Nanobody mutations against a peptidyl-prolyl cis-trans isomerase

Target, peptidyl-prolyl cis-trans isomerase: MTRWMAVLALAASVSVGQAQAQQAPQADPQNTLVLETTKGRILIALRTDLAPKHAERLKMLAREGYYNNVPFHRVIPGFMAQTGDGTRGDGTGGSKYPNLKAEFSKERFTRGVVGMARSMNPDSANSQFYIVYADAPHLNNDYTVVGRVIGGMDVADKLKPGEPVRDPDRITKMTVQSDGR

Starting nanobody, numbered sequentially along the chain: DVQLVESGGGLVQPGGSLRLSCAASGRIFSTDLFGWFRQAPGKEREFVVAIQEGDITKDAVSLEGRFTISRDNAKNTVYLQINSLRPEDTAVYYCASDRGLYGVGAKHPLEYTYWGQGTLVTVSS

Here is the predicted structure of the unmutated complex.
Amino acid sequence: MTRWMAVLALAASVSVGQAQAQQAPQADPQNTLVLETTKGRILIALRTDLAPKHAERLKMLAREGYYNNVPFHRVIPGFMAQTGDGTRGDGTGGSKYPNLKAEFSKERFTRGVVGMARSMNPDSANSQFYIVYADAPHLNNDYTVVGRVIGGMDVADKLKPGEPVRDPDRITKMTVQSDGR
Amino acid sequence: DVQLVESGGGLVQPGGSLRLSCAASGRIFSTDLFGWFRQAPGKEREFVVAIQEGDITKDAVSLEGRFTISRDNAKNTVYLQINSLRPEDTAVYYCASDRGLYGVGAKHPLEYTYWGQGTLVTVSS
């Protein structure tokens, strides 16, 4: 958790009313994921205050290149876009690391929230995550919130839909913002 | 490529029991998610219970444990045991399934790719 960009920098969204914050796509580069996708760039601010173990998992896997060329294998309009299966690409795979214990919180699943996919076992999240398109209250208190899209939600809206997605869009590269230029 | 067929519905007296069956055919995996939903006349479809790899959710419509899901992998059949039936249990009951091991909300209909046609349960008054 870093404080170089205080909440006030985001709160400096007072302007247009935060149009100028839109030009600086970083609140905390050490905890911001940059997803380069076949439809453009998506920025995710990790919620280390809510899900520290899950946030660490995503950063670790990003640094390993685990998410490179990973499909958005399930995209349901009006609900969510799912990705992060770097081993099988179809929703059945996870990383070589153990499943994570649930980090449920009071944070509501609303548009732009990033959650961790899991089996029916609450302590089964691993590498797969989803971006929520609209309010999904059935997930509240039952899935881990790991982050929120802070840039490129319009890019996420363009992802090719399907269950499964035929010829899917992909994460071409995922990085931690502070690691790059 | 998955087909689901429910059976076992019918007319029952209050306090009775029913066992519904969902026969699954096609490409079925042990990791598949199976769920039961129901829809009463004039009401929205609601989640009843789900099973995946032996893990079971409690039903959202009863905390009394009147609904029990089980799966017979050898027969590719999922069961819903309904006990102590009440008139408000009258509904069409749907079996549903999904291929993904890692999912986003086993209690929501949008999680499920494949659906059966439903079987009607009527509890007389």
């Amino acid at each position: 958790m870093t404080r170089w960009m205080a909440v006030l920098a985001l709160a400096a969204s007072v302007s247009v009313g935060q149009a100028q914050a839109q030009q600086a796509p970083q609140a905390d580069p050490q905890n911001t994921l940059v997803l380069e996708t076949t439809k453009g760039r998506i920025l995710i601010a990790l919620r280390t205050d809510l899900a520290p173990k899950h946030a660490e998992r995503l950063k670790m896997l990003a640094r390993e290149g685990y998410y490179n060329n990973v499909p958005f294998h399930r995209v349901i309009p009006g609900f969510m876009a799912q990705t992060g299966d770097g081993t099988r690409g179809d929703g059945t795979g996870g990383s070589k690391y153990p499943n994570l214990k649930a980090e449920f919180s009071k944070e509501r699943f609303t548009r732009g929230v990033v959650g961790m996919a899991r089996s029916m076992n609450p302590d089964s999240a691993n590498s797969q995550f989803y971006i929520v398109y609209a309010d999904a209250p059935h997930l509240n208190n039952d899935y881990t919130v790991v982050g929120r899209v802070i840039g490129g939600m319009d890019v996420a809206d363009k992802l090719k839909p399907g269950e499964p997605v035929r010829d899917p869009d992909r994460i071409t590269k995922m990085t931690v913002q502070s690691d790059g230029r | 490529d998955v087909q689901l067929v429910e059976s076992g519905g019918g007319l029952v007296q209050p306090g009775g029991s029913l066992r519904l069956s969902c026969a699954a055919s096609g490409r079925i995996f042990s990791t598949d998610l199976f769920g039961w939903f129901r829809q009463a006349p004039g009401k929205e479809r609601e989640f009843v219970v789900a099973i995946q790899e032996g893990d079971i959710t409690k039903d959202a419509v009863s905390l009394e444990g009147r609904f029990t899901i089980s799966r017979d992998n050898a027969k590719n059949t999922v069961y819903l045991q309904i006990n102590s039936l009440r008139p408000e249990d009258t509904a069409v009951y749907y079996c549903a399934s999904d291929r993904g091991l890692y999912g986003v909300g086993a209690k929501h209909p949008l999680e499920y790719t494949y659906w059966g046609q439903g079987t009607l349960v009527t509890v007389s008054s």

Every structure and binding outcome here comes from computational prediction, not from measurement.

What happens with A106V, where the binder's CDR3 residue Ala106 rests against the target's Met120? Predicted binding is essentially unchanged, so the starting sequence remains the working design. Valine meets the same methionine, and its extra bulk seems to add nothing.

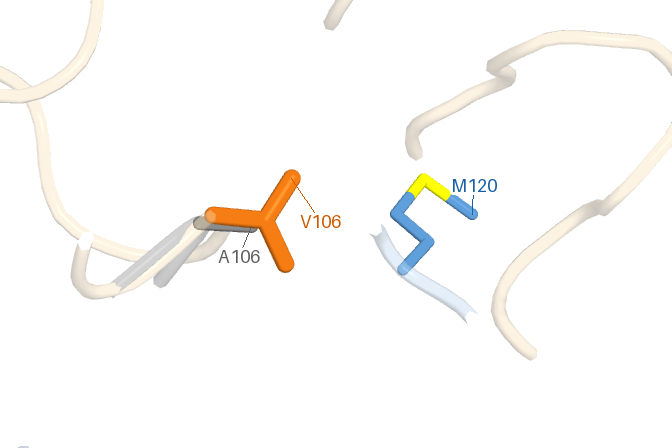
A106V beside target Met120, with the old side chain gray, the new one orange and target residues blue. In every panel, a dashed line is a polar contact in that particular model; the text follows the consensus of the predictions, so the two can differ.

What about L101Y+H108N in CDR3, where Leu101 touches target Thr92 and hydrogen-bonds to the Gly91 backbone, and His108 lies against target His138? The pair is computed to be favorable and enters the working design. Tyr101 keeps leucine's contacts and also reaches target Ser119, while Asn108 adds a hydrogen bond to His138. Either the broader ring or the new polar pairing could be responsible.

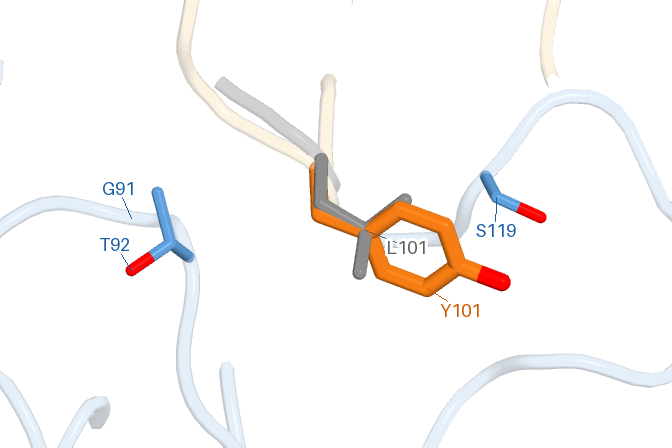
L101Y with target Gly91, Thr92 and Ser119.

How does Y102G fare, given that CDR3's Tyr102 nestles among target Thr92, Gly93, Ala117, Arg118, Asn126 and Gln128, its backbone bonded to Gln82 and Gly91? Predicted binding is far weaker. Glycine has only a backbone bond to target Arg118, and new contacts elsewhere do not compensate. The ring probably anchors the loop by filling this pocket.

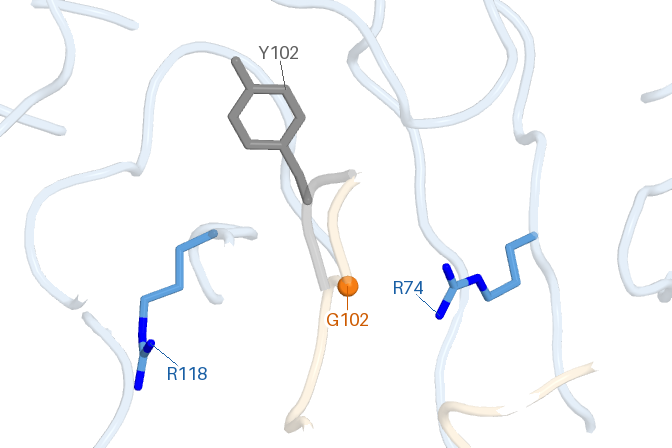
Y102G with target Arg74 and Arg118, the old binder overlaid on the new pose.

What does A50I do in CDR2, where Ala50 sits against target Met120? The variant is expected to be a much weaker binder. Isoleucine still meets Met120, but the binder's Ala106 loses that contact and its Gln52 leaves target Ser119. The branched side chain likely crowds the space around the methionine.

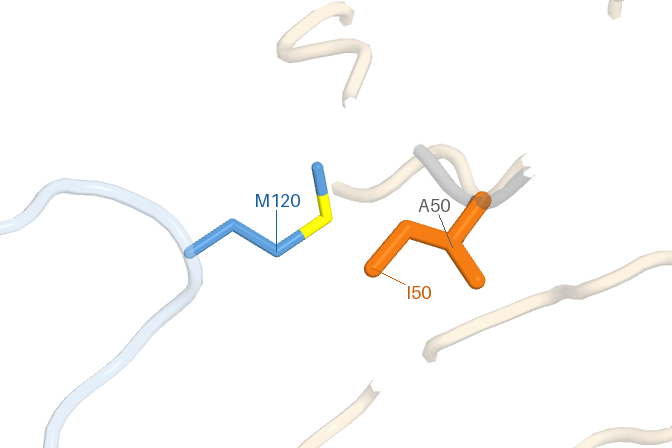
A50I next to target Met120.

And I56T, at a CDR2 isoleucine that only grazes target Met120? Predicted binding stays about level, and the mutation is not kept. Threonine is just as peripheral, which suggests that isoleucine's hydrophobic bulk contributes little.

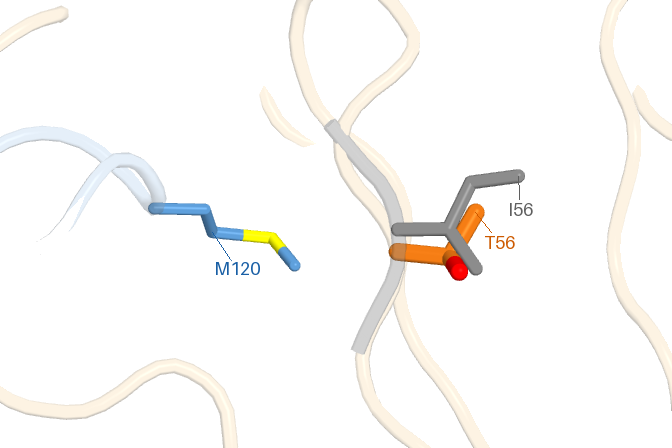
I56T near target Met120.

What comes of I51V+L110D, when CDR2's Ile51 skims target Met120 and CDR3's Leu110 leans on target Ile76 and Phe79? This step is computed to be unfavorable. Val51 remains marginal, while Asp110 keeps Ile76 but loses Phe79. A charge on this hydrophobic patch is the likelier cause, though the mutations are not separated.

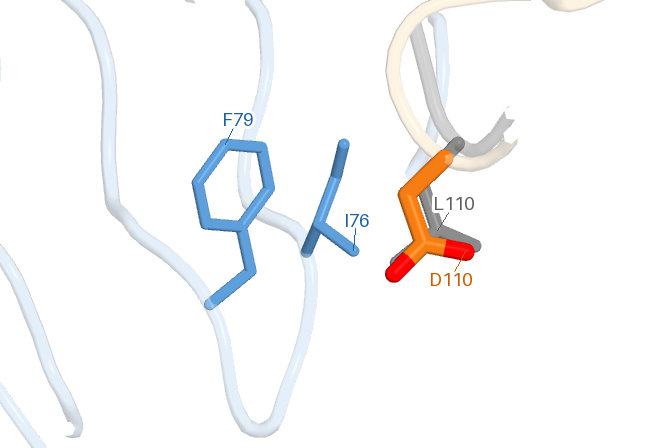
L110D with target Ile76 and Phe79.

What if Ile56, at the fringe of target Met120, is changed by I56N? Predicted binding is stronger, and Asn56 joins the working design. It has no lasting target contact itself, but the binder's Asp55 and Thr57 release Met120, while its Asp59 and framework Val61 move against it. Asp59 also reaches target Asn121, and binder Tyr101 slips off Thr92. Since threonine made no difference, asparagine may act by reshaping CDR2 rather than through polarity alone.

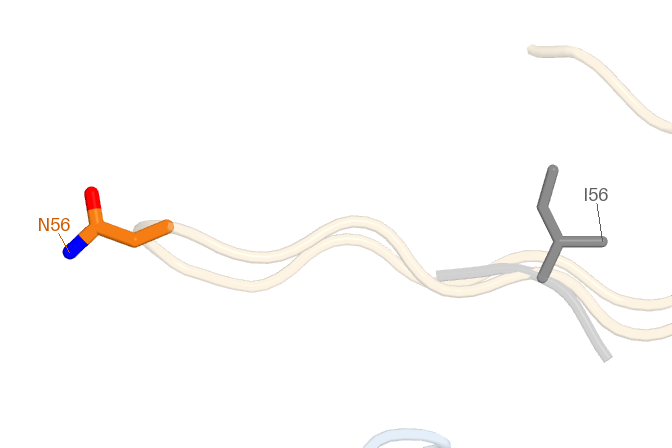
I56N, the old binder overlaid on the new pose, with no target residue near enough to draw.

What follows from I51L+D98L+V104G+E111L, where Ile51 brushes target Met120 and, in CDR3, Asp98 lies near target Glu163, Val104 touches target Phe79, Met80, Tyr130 and Leu139, and Glu111 forms a salt bridge with target Arg74? A far weaker binder is expected. Gly104 gives up the hydrophobic cluster, making only a backbone bond to target Tyr143, and Leu111 loses both the salt bridge and a backbone bond to Arg74. Leu98 touches Arg74, and Leu51 stays marginal. The emptied hydrophobic site is a plausible cause, but blame cannot be assigned.

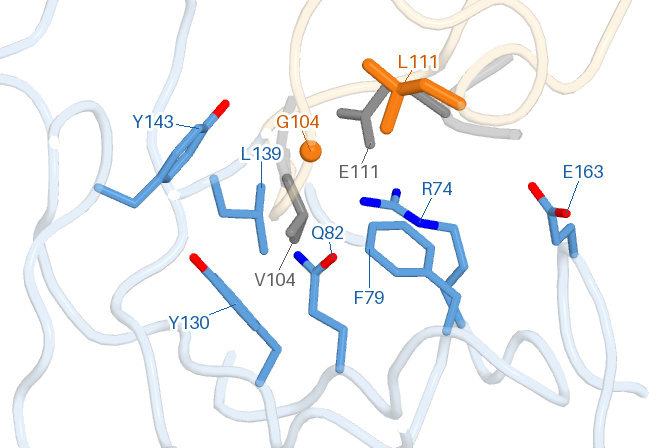
V104G and E111L with target Arg74, Phe79, Gln82, Tyr130, Leu139, Tyr143 and Glu163.

How about L33Y+G100Y+G105D+T113N, where CDR1's Leu33 contacts target Met120 and, in CDR3, Gly100 skims target Gly91 and Thr92, Gly105 bonds through its backbone to target Tyr143, and Thr113 grazes target Glu163? The set is computed to be strongly unfavorable. No reliable placement of the binder emerges, so contacts cannot explain the result. Replacing two glycines might disturb the loop's shape.

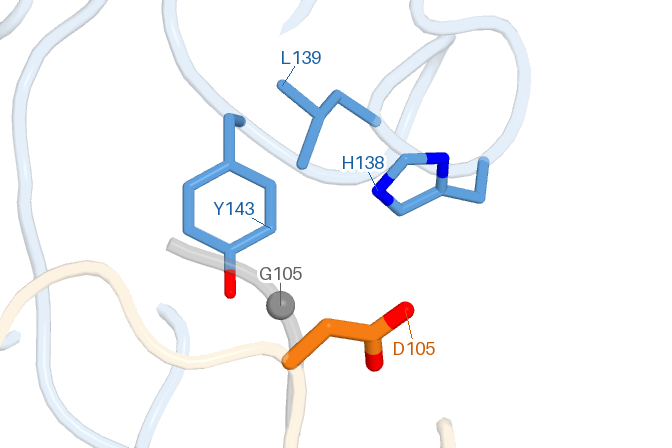
G105D with target His138, Leu139 and Tyr143.

What is the effect of T57K+R99S+G103I+E111I, where CDR2's Thr57 brushes target Asn121 and, in CDR3, Arg99 touches target Thr92, Gly103 bonds to the target Arg118 backbone, and Glu111 holds target Arg74 by salt bridge and backbone bond? The variant is expected to be a stronger binder and becomes the working design. Lys57 settles against Asn121, Ser99 eases away from Thr92, and Ile103 keeps the backbone bond. Ile111 retains its backbone bond and adds target Phe79. Meanwhile the binder's Asp98 leaves the like-charged Glu163 and takes over the salt bridge, its Thr113 hydrogen-bonds to Arg74, and its Tyr101 regains Thr92. Adding hydrophobic contact while keeping Arg74 paired may explain the gain, though no mutation is isolated.

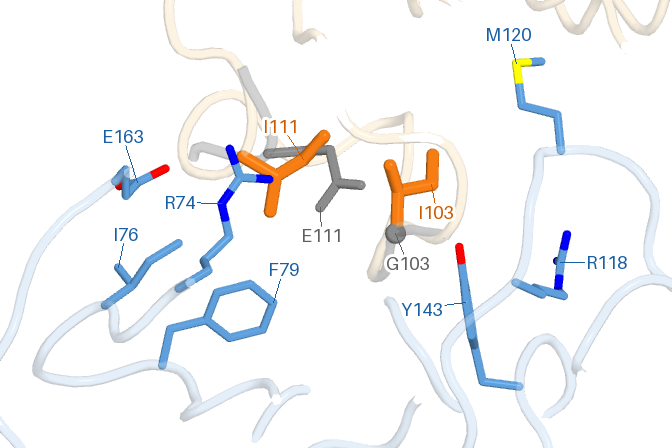
G103I and E111I with target Arg74, Ile76, Phe79, Arg118, Met120, Tyr143 and Glu163.

Where does Q52M+I103Q lead, given that CDR2's Gln52 touches target Ser119 and hydrogen-bonds to the Met120 backbone, and Ile103 bonds to the target Arg118 backbone? Predicted binding is weaker. Met52 keeps the packing but lacks the amide for that hydrogen bond. Gln103 holds Arg118 and adds a bond to target Arg74, while the binder's Ile111 and Thr113 lose theirs. Either disruption could account for the decline.

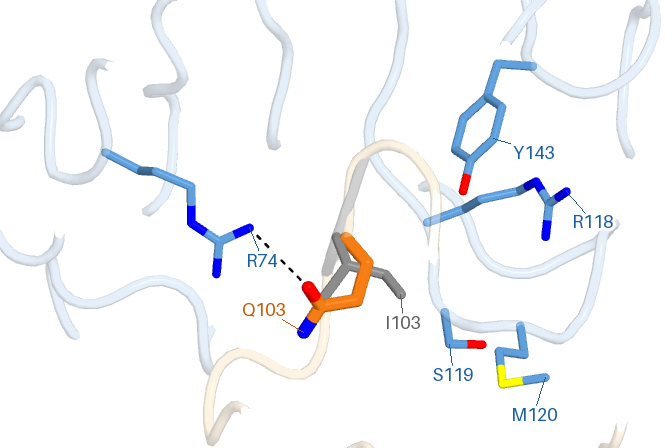
I103Q with target Arg74, Arg118, Ser119, Met120 and Tyr143.

What about D98Y+I111W, when Asp98 pairs with target Arg74, and Ile111 bonds to that arginine and touches target Phe79? The pair is computed to be highly unfavorable. Trp111 spreads across target Arg74, Ile76, Phe79 and Met80, but binder Leu110 loses Ile76, and Tyr98 merely lies against Arg74. Extra aromatic surface apparently cannot offset the lost charge pair and possible crowding.

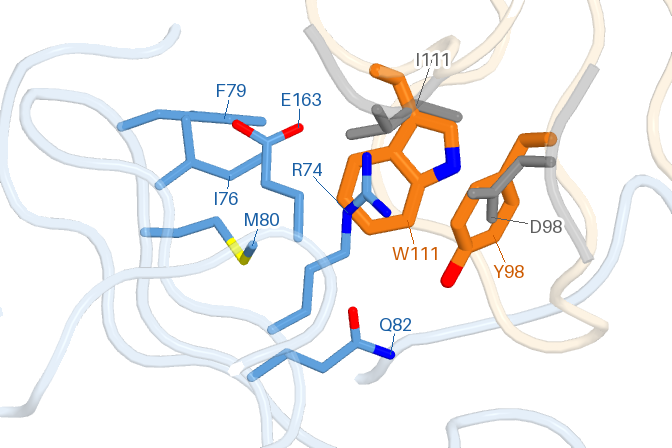
I111W and D98Y with target Arg74, Ile76, Phe79, Met80, Gln82 and Glu163.

How does G100N turn out, where Gly100 lightly meets target Gly91 and Thr92? Predicted binding hardly moves, and glycine stays. Asparagine rests against Gly91, so there seems to be room for a modest side chain, but no reward.

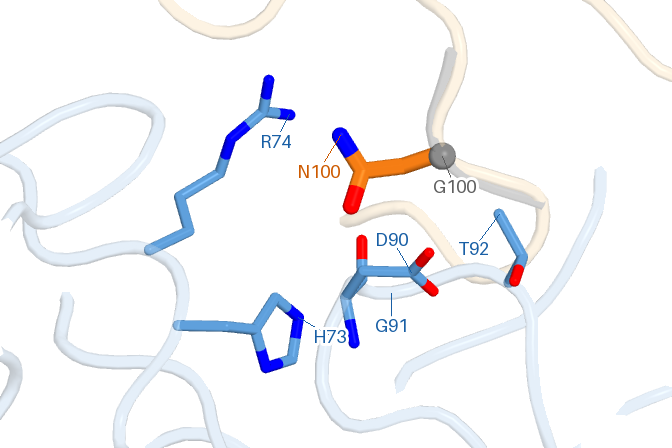
G100N with target His73, Arg74, Asp90, Gly91 and Thr92.

What does K57G do, where Lys57 lies against target Asn121? The mutation is computed to be roughly neutral and is not adopted. Glycine loses the contact, and binder Thr113 drops its bond to target Arg74, suggesting that neither interaction matters much alone.

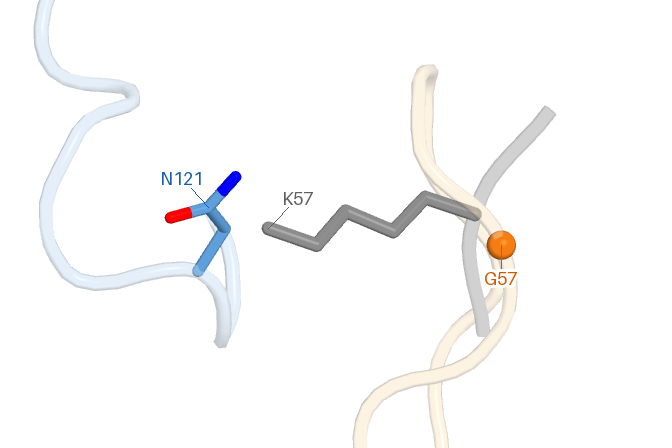
K57G near target Asn121.

And D98G, at the aspartate that forms the salt bridge with target Arg74? A weaker binder is expected. Glycine makes no steady contact, and the binder's Ile111 and Thr113 lose their bonds to Arg74, although its Ser99 gains one. This lone mutation suggests that the acid helps organize CDR3 around the arginine.

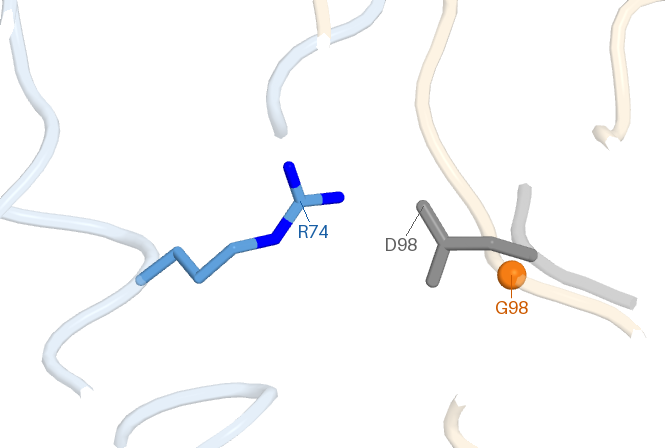
D98G near target Arg74.

What happens with I51F+Y102T, where Ile51 skirts target Met120 and Tyr102 fills the target pocket between Gly91 and Arg118? Predicted binding is much weaker, and the modelled pose is too uncertain to give contacts. Losing the ring would fit the Y102G result, though Phe51 may contribute.

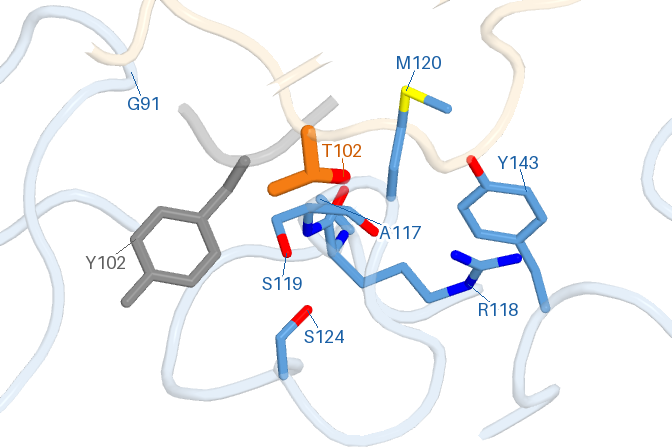
Y102T overlaid on the earlier design's pose, with target Gly91, Ala117, Arg118, Ser119, Met120, Ser124 and Tyr143.

What comes of D98A+I103G, where Asp98 pairs with target Arg74 and Ile103 bonds to the target Arg118 backbone? This step is computed to be very unfavorable. Ala98 has no stable contact, and although Gly103 keeps its backbone bond, binder Tyr102 loses target Gly91, Thr92 and Gly94. A more flexible loop without its salt bridge may seat the tyrosine poorly.

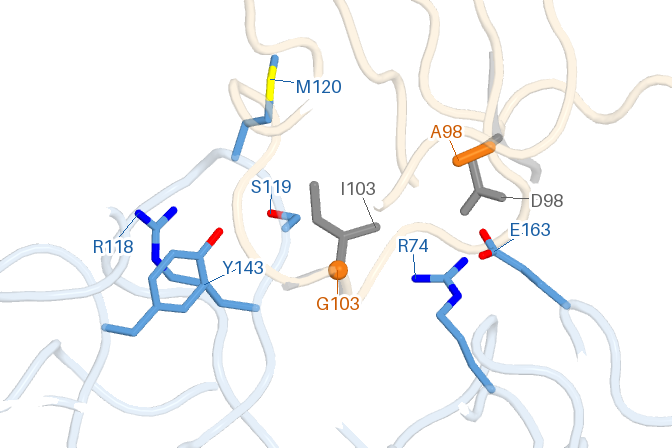
I103G and D98A with target Arg74, Arg118, Ser119, Met120, Tyr143 and Glu163.

Which design comes out best? The one carrying I56N+T57K+R99S+L101Y+G103I+H108N+E111I has a confidently modelled interface and is expected to be a far stronger binder than the start.

Its sequence is: DVQLVESGGGLVQPGGSLRLSCAASGRIFSTDLFGWFRQAPGKEREFVVAIQEGDNKKDAVSLEGRFTISRDNAKNTVYLQINSLRPEDTAVYYCASDSGYYIVGAKNPLIYTYWGQGTLVTVSS

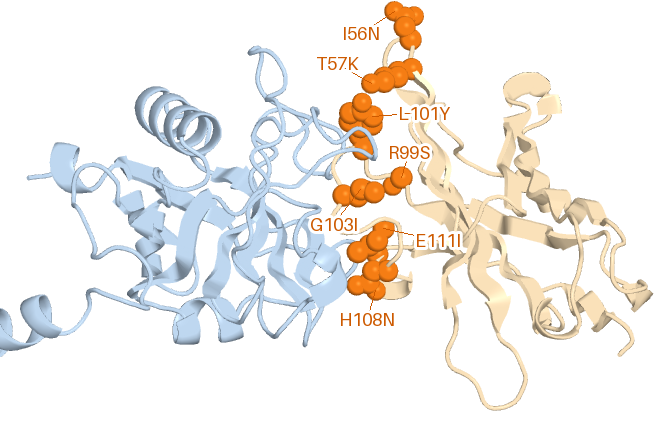
The final complex, target pale blue and binder pale orange, with side chains that differ from the start as orange spheres.

What does this target want from a binder? The predictions favor a CDR3 with tyrosine at 102 in the pocket by target Ala117 and Arg118, and backbone hydrogen bonds from positions 101 to 103 and 105. They favor an acid at binder position 98 facing target Arg74. On evidence from combined mutations, they also favor aliphatic side chains at 104, 110 and 111 against target Ile76, Phe79, Met80, Tyr130 and Leu139, along with Tyr101, Ile103 and Asn108.

Around target Met120, the predictions favor a small residue at binder position 50, asparagine at 56 and probably a hydrogen-bonding glutamine at 52, while 57 and 106 tolerate the changes tried. They argue against shrinking Tyr102, enlarging Ala50 or removing Asp98 once it pairs with Arg74, and, less certainly, against charge at 110 or glycine at 104.